# Substitutions in a minibinder against archaeal GMP synthase subunit A

The starting design was a 79-residue minibinder that paired one of its strands with a strand of its target, archaeal GMP synthase [glutamine-hydrolyzing] subunit A, and laid helices on either side.

Target sequence: MKELDLPILGICLGHQVMALAYGGKVRTGSAGGYAAVEIEIIDEDDILKGLGHKTSVWASHADEVSALPPDFIRLARSRICEIEAMKHKTKPLYGVQWHPEVSHTEKGNELFINFFEVCRGFRKA

Starting design: MSKEKMKFIYNGVPFYALRIYNDDGTLLAMIIGPPASENYEFDEDELENVINIFRERGARVEFDGEVSYSDFEEFLRRQ

Predicted starting complex, target first:
Amino acid sequence: MKELDLPILGICLGHQVMALAYGGKVRTGSAGGYAAVEIEIIDEDDILKGLGHKTSVWASHADEVSALPPDFIRLARSRICEIEAMKHKTKPLYGVQWHPEVSHTEKGNELFINFFEVCRGFRKA
Amino acid sequence: MSKEKMKFIYNGVPFYALRIYNDDGTLLAMIIGPPASENYEFDEDELENVINIFRERGARVEFDGEVSYSDFEEFLRRQ
Repeated sequence: MKELDLPILGICLGHQVMALAYGGKVRTGSAGGYAAVEIEIIDEDDILKGLGHKTSVWASHADEVSALPPDFIRLARSRICEIEAMKHKTKPLYGVQWHPEVSHTEKGNELFINFFEVCRGFRKA
Repeated sequence: MSKEKMKFIYNGVPFYALRIYNDDGTLLAMIIGPPASENYEFDEDELENVINIFRERGARVEFDGEVSYSDFEEFLRRQ
């Protein structure tokens, strides 16, 4: 309890490193690649607010998070990647496997805006 | 943004951070990941778009192209 938790968004390999650091697992995904992929959003709150139940994102990976770390929940999935997004249950730690920063991803800007709002809300608490 | 800021590597993949600061200078948040392309080249317009999302909302953003894997992993374990 020496410092406030810092909000962190891990993108692609950042998502995977976050998973490994917290006790999850990463393995080579058989269906990864460099393509538009439809994802199903399981939890439309927090950083995924307003993205809808399904949306198209740009995938650029060969590996995937294969086991969720303890104290994390899954936020999204796809046919090729079971854990497309995750968040820590109590800390403002978020990971997404896709690239919201590229123009091929639908509503990527909304994800970044949502993340900023989470950051502002966390600091106010 | 210069390509020198894209030189840090995690298992052969460059790794960068966007550090987002409050207007009082304290660190608000970090965004960490690699470029989307296989050749590890970053699209400067896409990066600037992300930075502007935060900048337009009152934040100051720094790009850090020298994040090491061990620095990031250690930082996460100390959270």

Binder M30 and I32, in strand 2, made backbone hydrogen bonds with target P7, L9 and I11. On one side, binder helix 2 covered the target helix carrying F112, I113 and F116. On the other, binder helices 1 and 3 met the target helix running from L13 to Y22.

Binding was never measured; all structures and effects here came from computational prediction. Each design was made from and compared with the reference, meaning the best design so far, initially the starting one.

## F15→N and I53→Y

Binder F15, in a loop, lay against target L13, while I53 in helix 2 touched target N109, F112 and I113. Set against the reference, the double variant was a weaker predicted binder. N15 only grazed target L13, Y53 kept only target F112, and binder N49 lost its hydrogen bond to target N109. Reduced hydrophobic packing at either site could have been responsible.

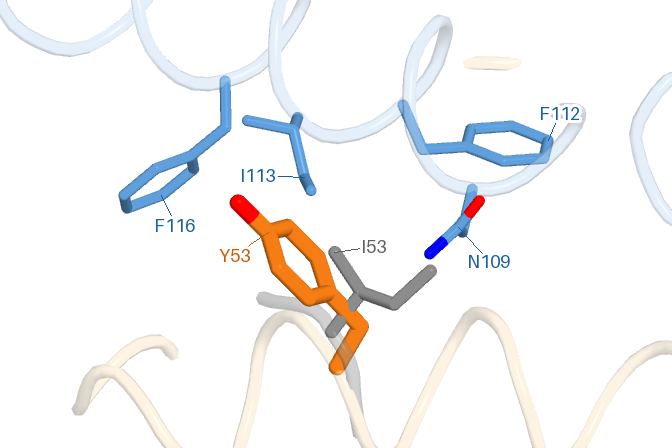
I53→Y beside target N109, F112, I113 and F116, with the old side chain gray, the new one orange and target residues blue. Here and below, any dashes link polar atoms that lie close in one sampled model; the text goes by what most predictions agree on, which may be fewer bonds.

## E38→R

Binder E38, a loop residue, only brushed target Y34. With arginine in place, the design matched the reference in predicted binding. R38 settled against that tyrosine, but the added contact apparently counted for little.

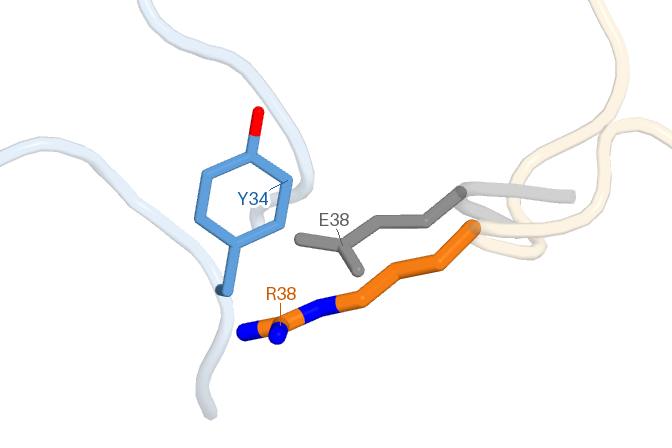
E38→R beside target Y34.

## R57→V

Binder R57, in helix 2, rested on target I113 and F116. The predicted effect of valine was weaker binding. V57 retained only target F116, suggesting that a short, branched side chain was a poor substitute for the long arginine. Valine is also less comfortable in helices.

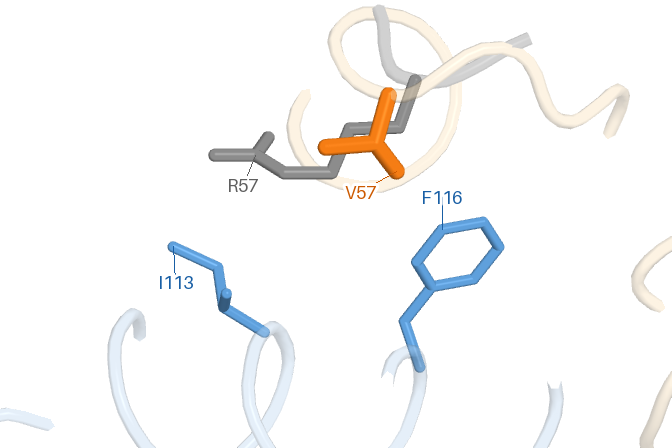
R57→V with target I113 and F116.

## R57→L

Leucine next replaced the same binder arginine over target I113 and F116. This design's affinity was estimated to be lower than the reference's. L57 reached both residues, although binder I53 lost target I113. Together with the valine result, this suggested that hydrophobic contact alone was insufficient, and that arginine's length or charged tip mattered.

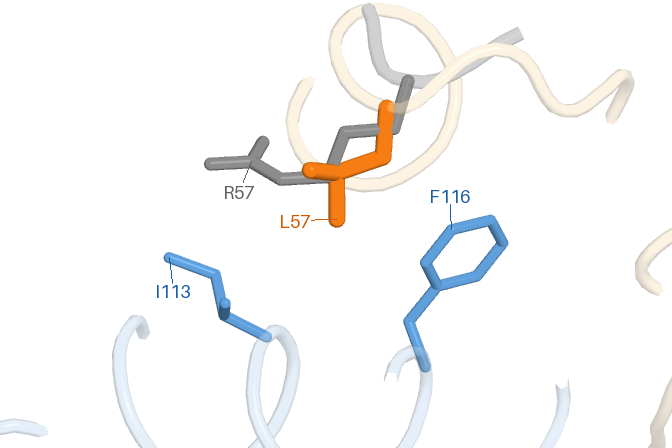
R57→L with target I113 and F116.

## Y10→H and E38→V

Binder Y10, in helix 1, contacted target L13 and V17, and loop residue E38 skimmed target Y34. The pair was predicted to be a wash. H10 made no consistent contact, while V38 leaned on target Y34 and binder F72 picked up target I8. Either the contacts of binder Y10 were dispensable or the gains offset their loss.

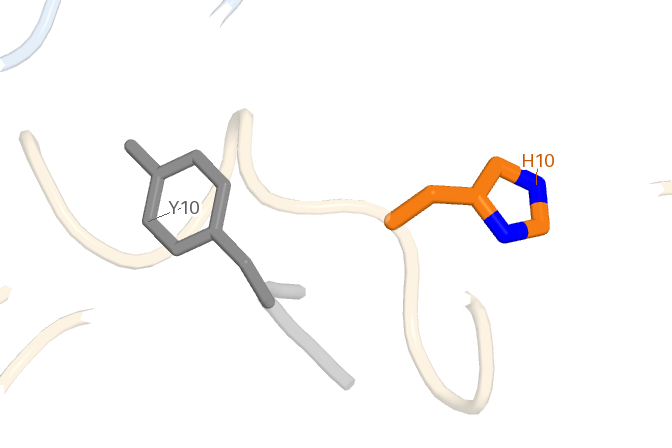
Y10→H, with the old binder laid onto the new pose and no target residue close enough to draw.

## F54→E

Binder F54, in helix 2, sat against target F112 and F116. The glutamate variant was a far weaker predicted binder than the reference. It could not be placed reliably on the target. The likely reason was that a carboxylate, which is costly to strip of water, had replaced a ring in an aromatic cluster.

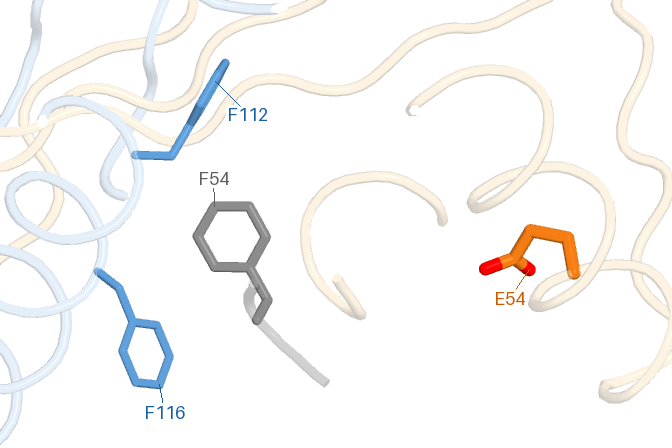
F54→E, with the variant laid onto the earlier design's pose beside target F112 and F116.

## A36→S and I53→M

Binder loop residue A36 touched target H99 and hydrogen-bonded through its backbone to target S60; binder I53 met target N109, F112 and I113. With both substitutions, predicted binding stayed level with the reference. S36 preserved the alanine's contacts, M53 lost only target I113, and binder M1 gained a backbone pairing with target V26. A small serine and a flexible, nonpolar methionine were probably conservative enough to fit.

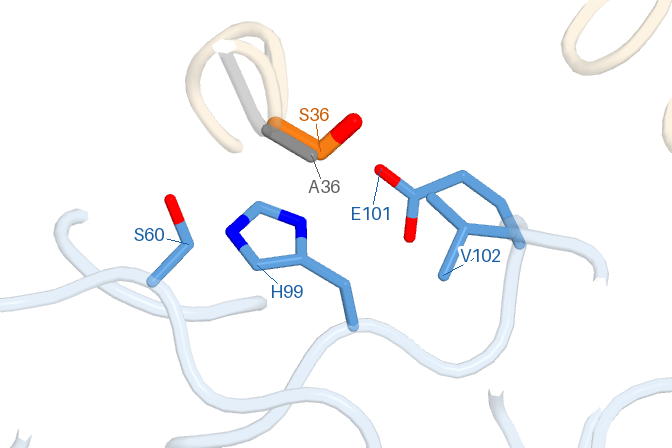
A36→S among target S60, H99, E101 and V102.

## N22→Q

Binder N22, in a loop, scarcely reached target R123. Glutamine was expected to make binding neither stronger nor weaker. The longer amide remained just as marginal, as might be expected at the rim of an interface. Binder Y10 lost target L13 without evident cost.

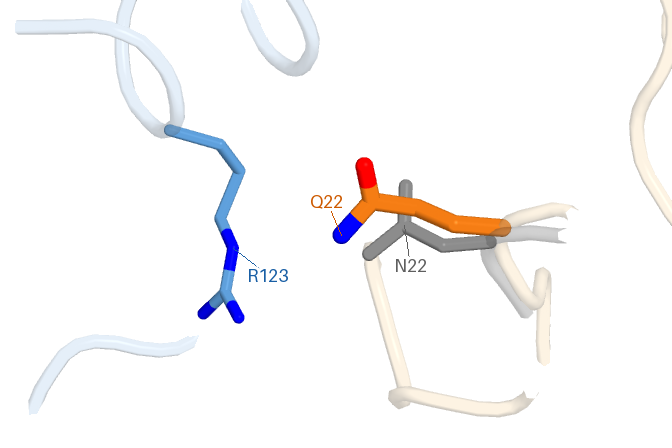
N22→Q near target R123.

## P35→A and L76→K

Binder loop residue P35 grazed target H99. Binder L76, in helix 3, nestled among target V17, M18, A21 and Y22, with a backbone hydrogen bond to the last. Estimated affinity was close to that of the reference. Neither new residue held a steady contact, though binder N11 gained a hydrogen bond to target D63 and binder I32 reached target I8 and G14. These may have compensated, but the contacts did not clearly explain the tolerance.

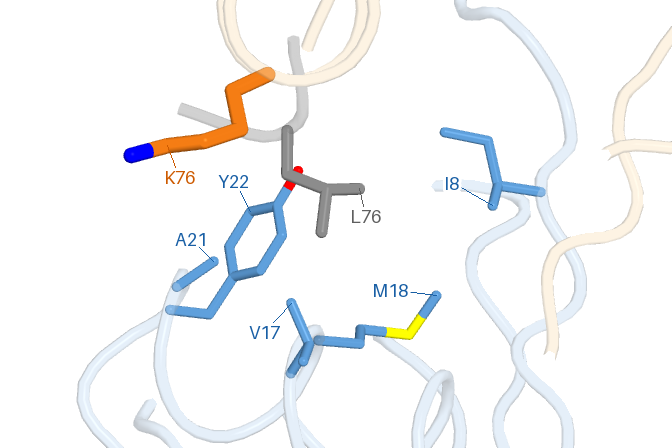
L76→K with target I8, V17, M18, A21 and Y22.

## E46→R and F72→R

Binder E46, in helix 2, touched target V102 and hydrogen-bonded to the backbone of target S103, while F72 in helix 3 contacted target V17. The pair was predicted to be a major setback. The binder shifted, with R46 barely reaching target E101 and R72 finding no stable partner. Arginine's side chain cannot accept a hydrogen bond as glutamate's does, and it poorly replaces a nonpolar ring, so either substitution could have done the damage.

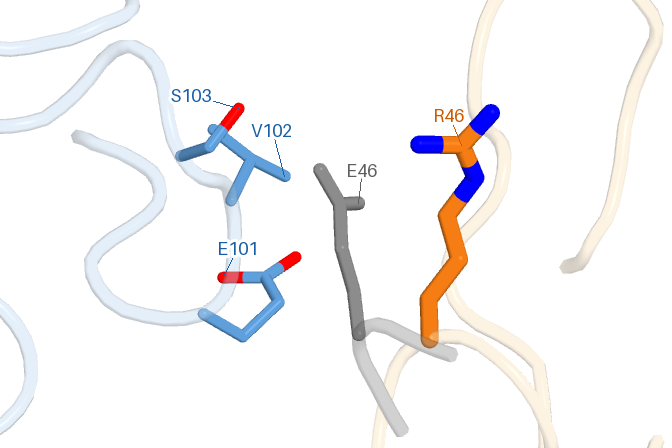
E46→R near target E101, V102 and S103.

## L76→P

Proline replaced binder L76, the helix 3 residue lying against target V17, M18, A21 and Y22. Compared with the reference, this was a weaker predicted binder. P76 touched only target L20, and binder F75 traded target L6 for V17 and A21. Since lysine had been tolerated here alongside P35→A, distortion of the helix seemed a likelier cause than the loss of leucine's contacts.

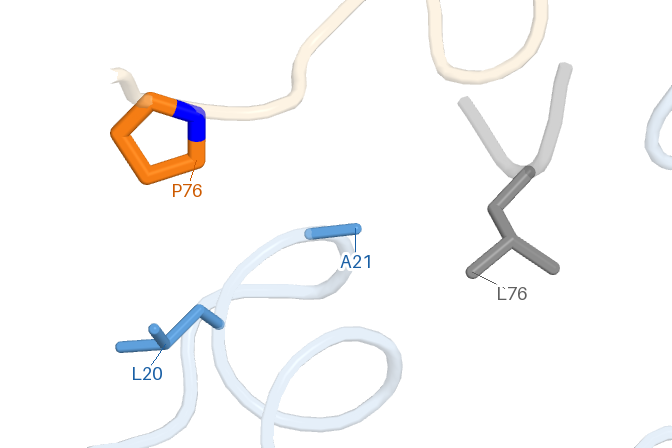
L76→P near target L20 and A21, with the old binder laid onto the new pose.

## E46→K and V50→K

In binder helix 2, E46 engaged target V102 and S103, and V50 sat against target E101 and F112. With two lysines in place, the design fell far below the reference in predicted binding. K46 kept target V102 but lost the hydrogen bond. K50 kept valine's partners and bonded to target N109, while binder P34 lost target C12 and L13. Removing an acceptor and placing charge against an aromatic ring were both plausible causes.

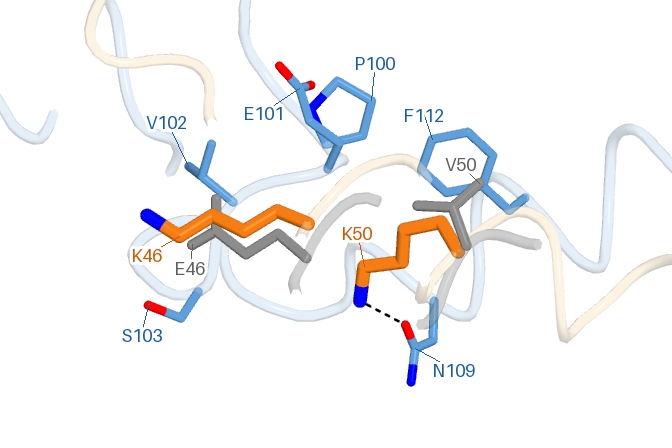
V50→K and E46→K with target P100, E101, V102, S103, N109 and F112.

## E73→Y and L76→I

In binder helix 3, E73 hardly touched target A21, while L76 contacted target V17, M18, A21 and Y22. The predicted effect was stronger binding, and this design became the reference. Y73 spread over target V17, L20 and A21. I76 met target I8 and M18 and kept the backbone hydrogen bond to target Y22. The pair probably covered this nonpolar surface more fully, although neither substitution was tested alone.

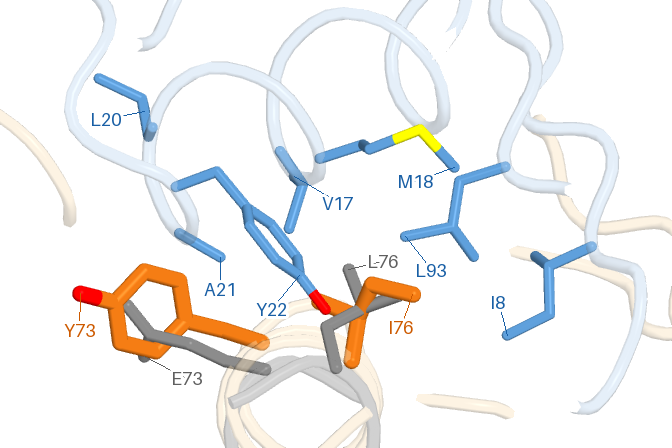
L76→I and E73→Y with target I8, V17, M18, L20, A21, Y22 and L93.

## G33→V and R57→F

Binder G33, in strand 2, lightly touched target I11 and G14, and binder R57 lay over target I113 and F116. Affinity was estimated to be far lower than the new reference's. F57 kept both partners and V33 grazed target I11 and E101, but binder Y10, V13 and A36 each lost a contact. Added bulk at the glycine may have disturbed the fit, though replacing the arginine had already proved costly by itself.

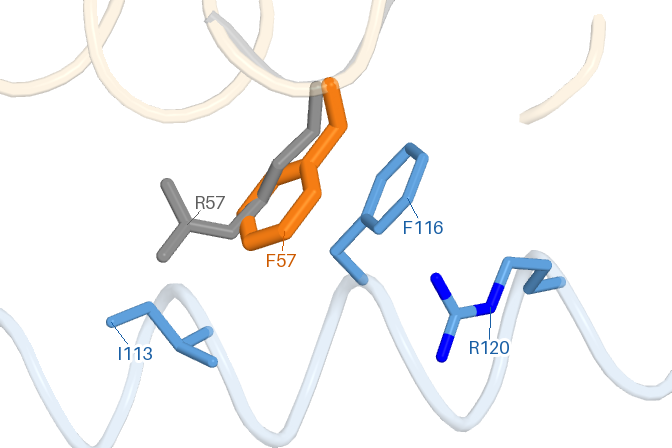
R57→F beside target I113, F116 and R120.

## A29→I and E46→Y

Binder A29, in strand 2, fitted against target P7, F115 and C119, while binder E46 touched target V102 and hydrogen-bonded to S103. The combination was likely a large setback for predicted binding. The pose shifted: I29 contacted target L6 and I8 and made the backbone bonds to target P7 and L9 previously made by binder M30. Y46 still bonded to target S103. Isoleucine's bulk may have pushed the strand out of register, but its effect could not be separated from the tyrosine's.

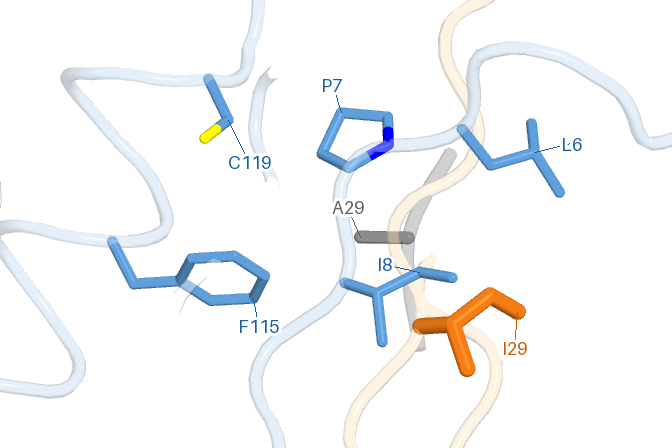
A29→I with target L6, P7, I8, F115 and C119.

## P34→N

Binder P34, in the loop after strand 2, contacted target C12, L13 and H99. Set against the reference, the asparagine variant was a stronger predicted binder and took its place. N34 gave up target H99, kept C12 and L13, and added a hydrogen bond to the L13 backbone. That bond, which proline's ring cannot offer, probably explained the gain.

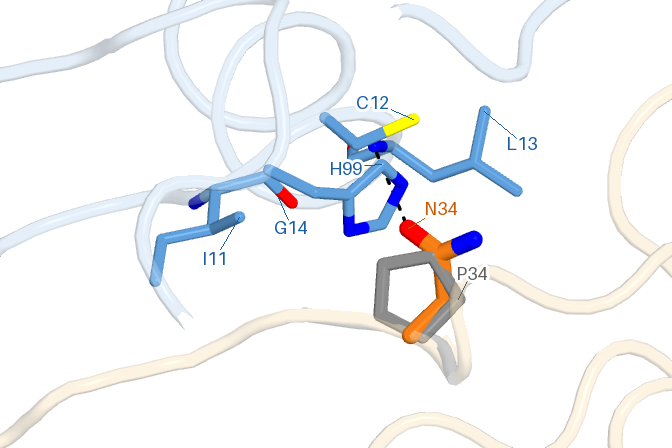
P34→N among target I11, C12, L13, G14 and H99.

## The final design and what the target wants

The best design carried P34→N, E73→Y and L76→I. Its predicted binding was far better than the starting design's, and its interface was modelled with confidence.

Final design: MSKEKMKFIYNGVPFYALRIYNDDGTLLAMIIGNPASENYEFDEDELENVINIFRERGARVEFDGEVSYSDFYEFIRRQ

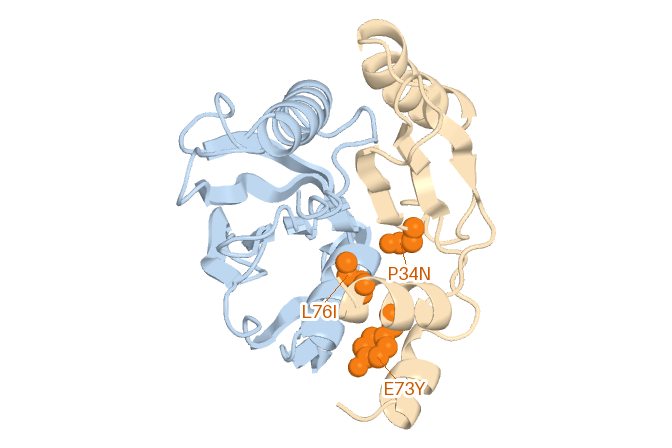
The final complex, with the target pale blue, the binder pale orange and the side chains that differ from the start as orange spheres.

The predictions favored a binder that kept its strand paired through M30 and I32, with nonpolar packing on both sides. In binder helix 2, that meant aromatic F54 against target F112 and F116, isoleucine or methionine at 53, and arginine at 57. In helix 3, it meant Y73 with I76 over the target surface around V17, M18 and A21. At binder position 34, an amide able to bond to the target backbone was preferred, while positions 22 and 38 tolerated the changes tried.

The predictions argued against glutamate at binder position 54, hydrophobic replacements at 57 and proline at 76. Less certainly, because the evidence came from paired substitutions, they favored keeping binder A29 and G33 small, E46 acidic, and V50 and F72 nonpolar.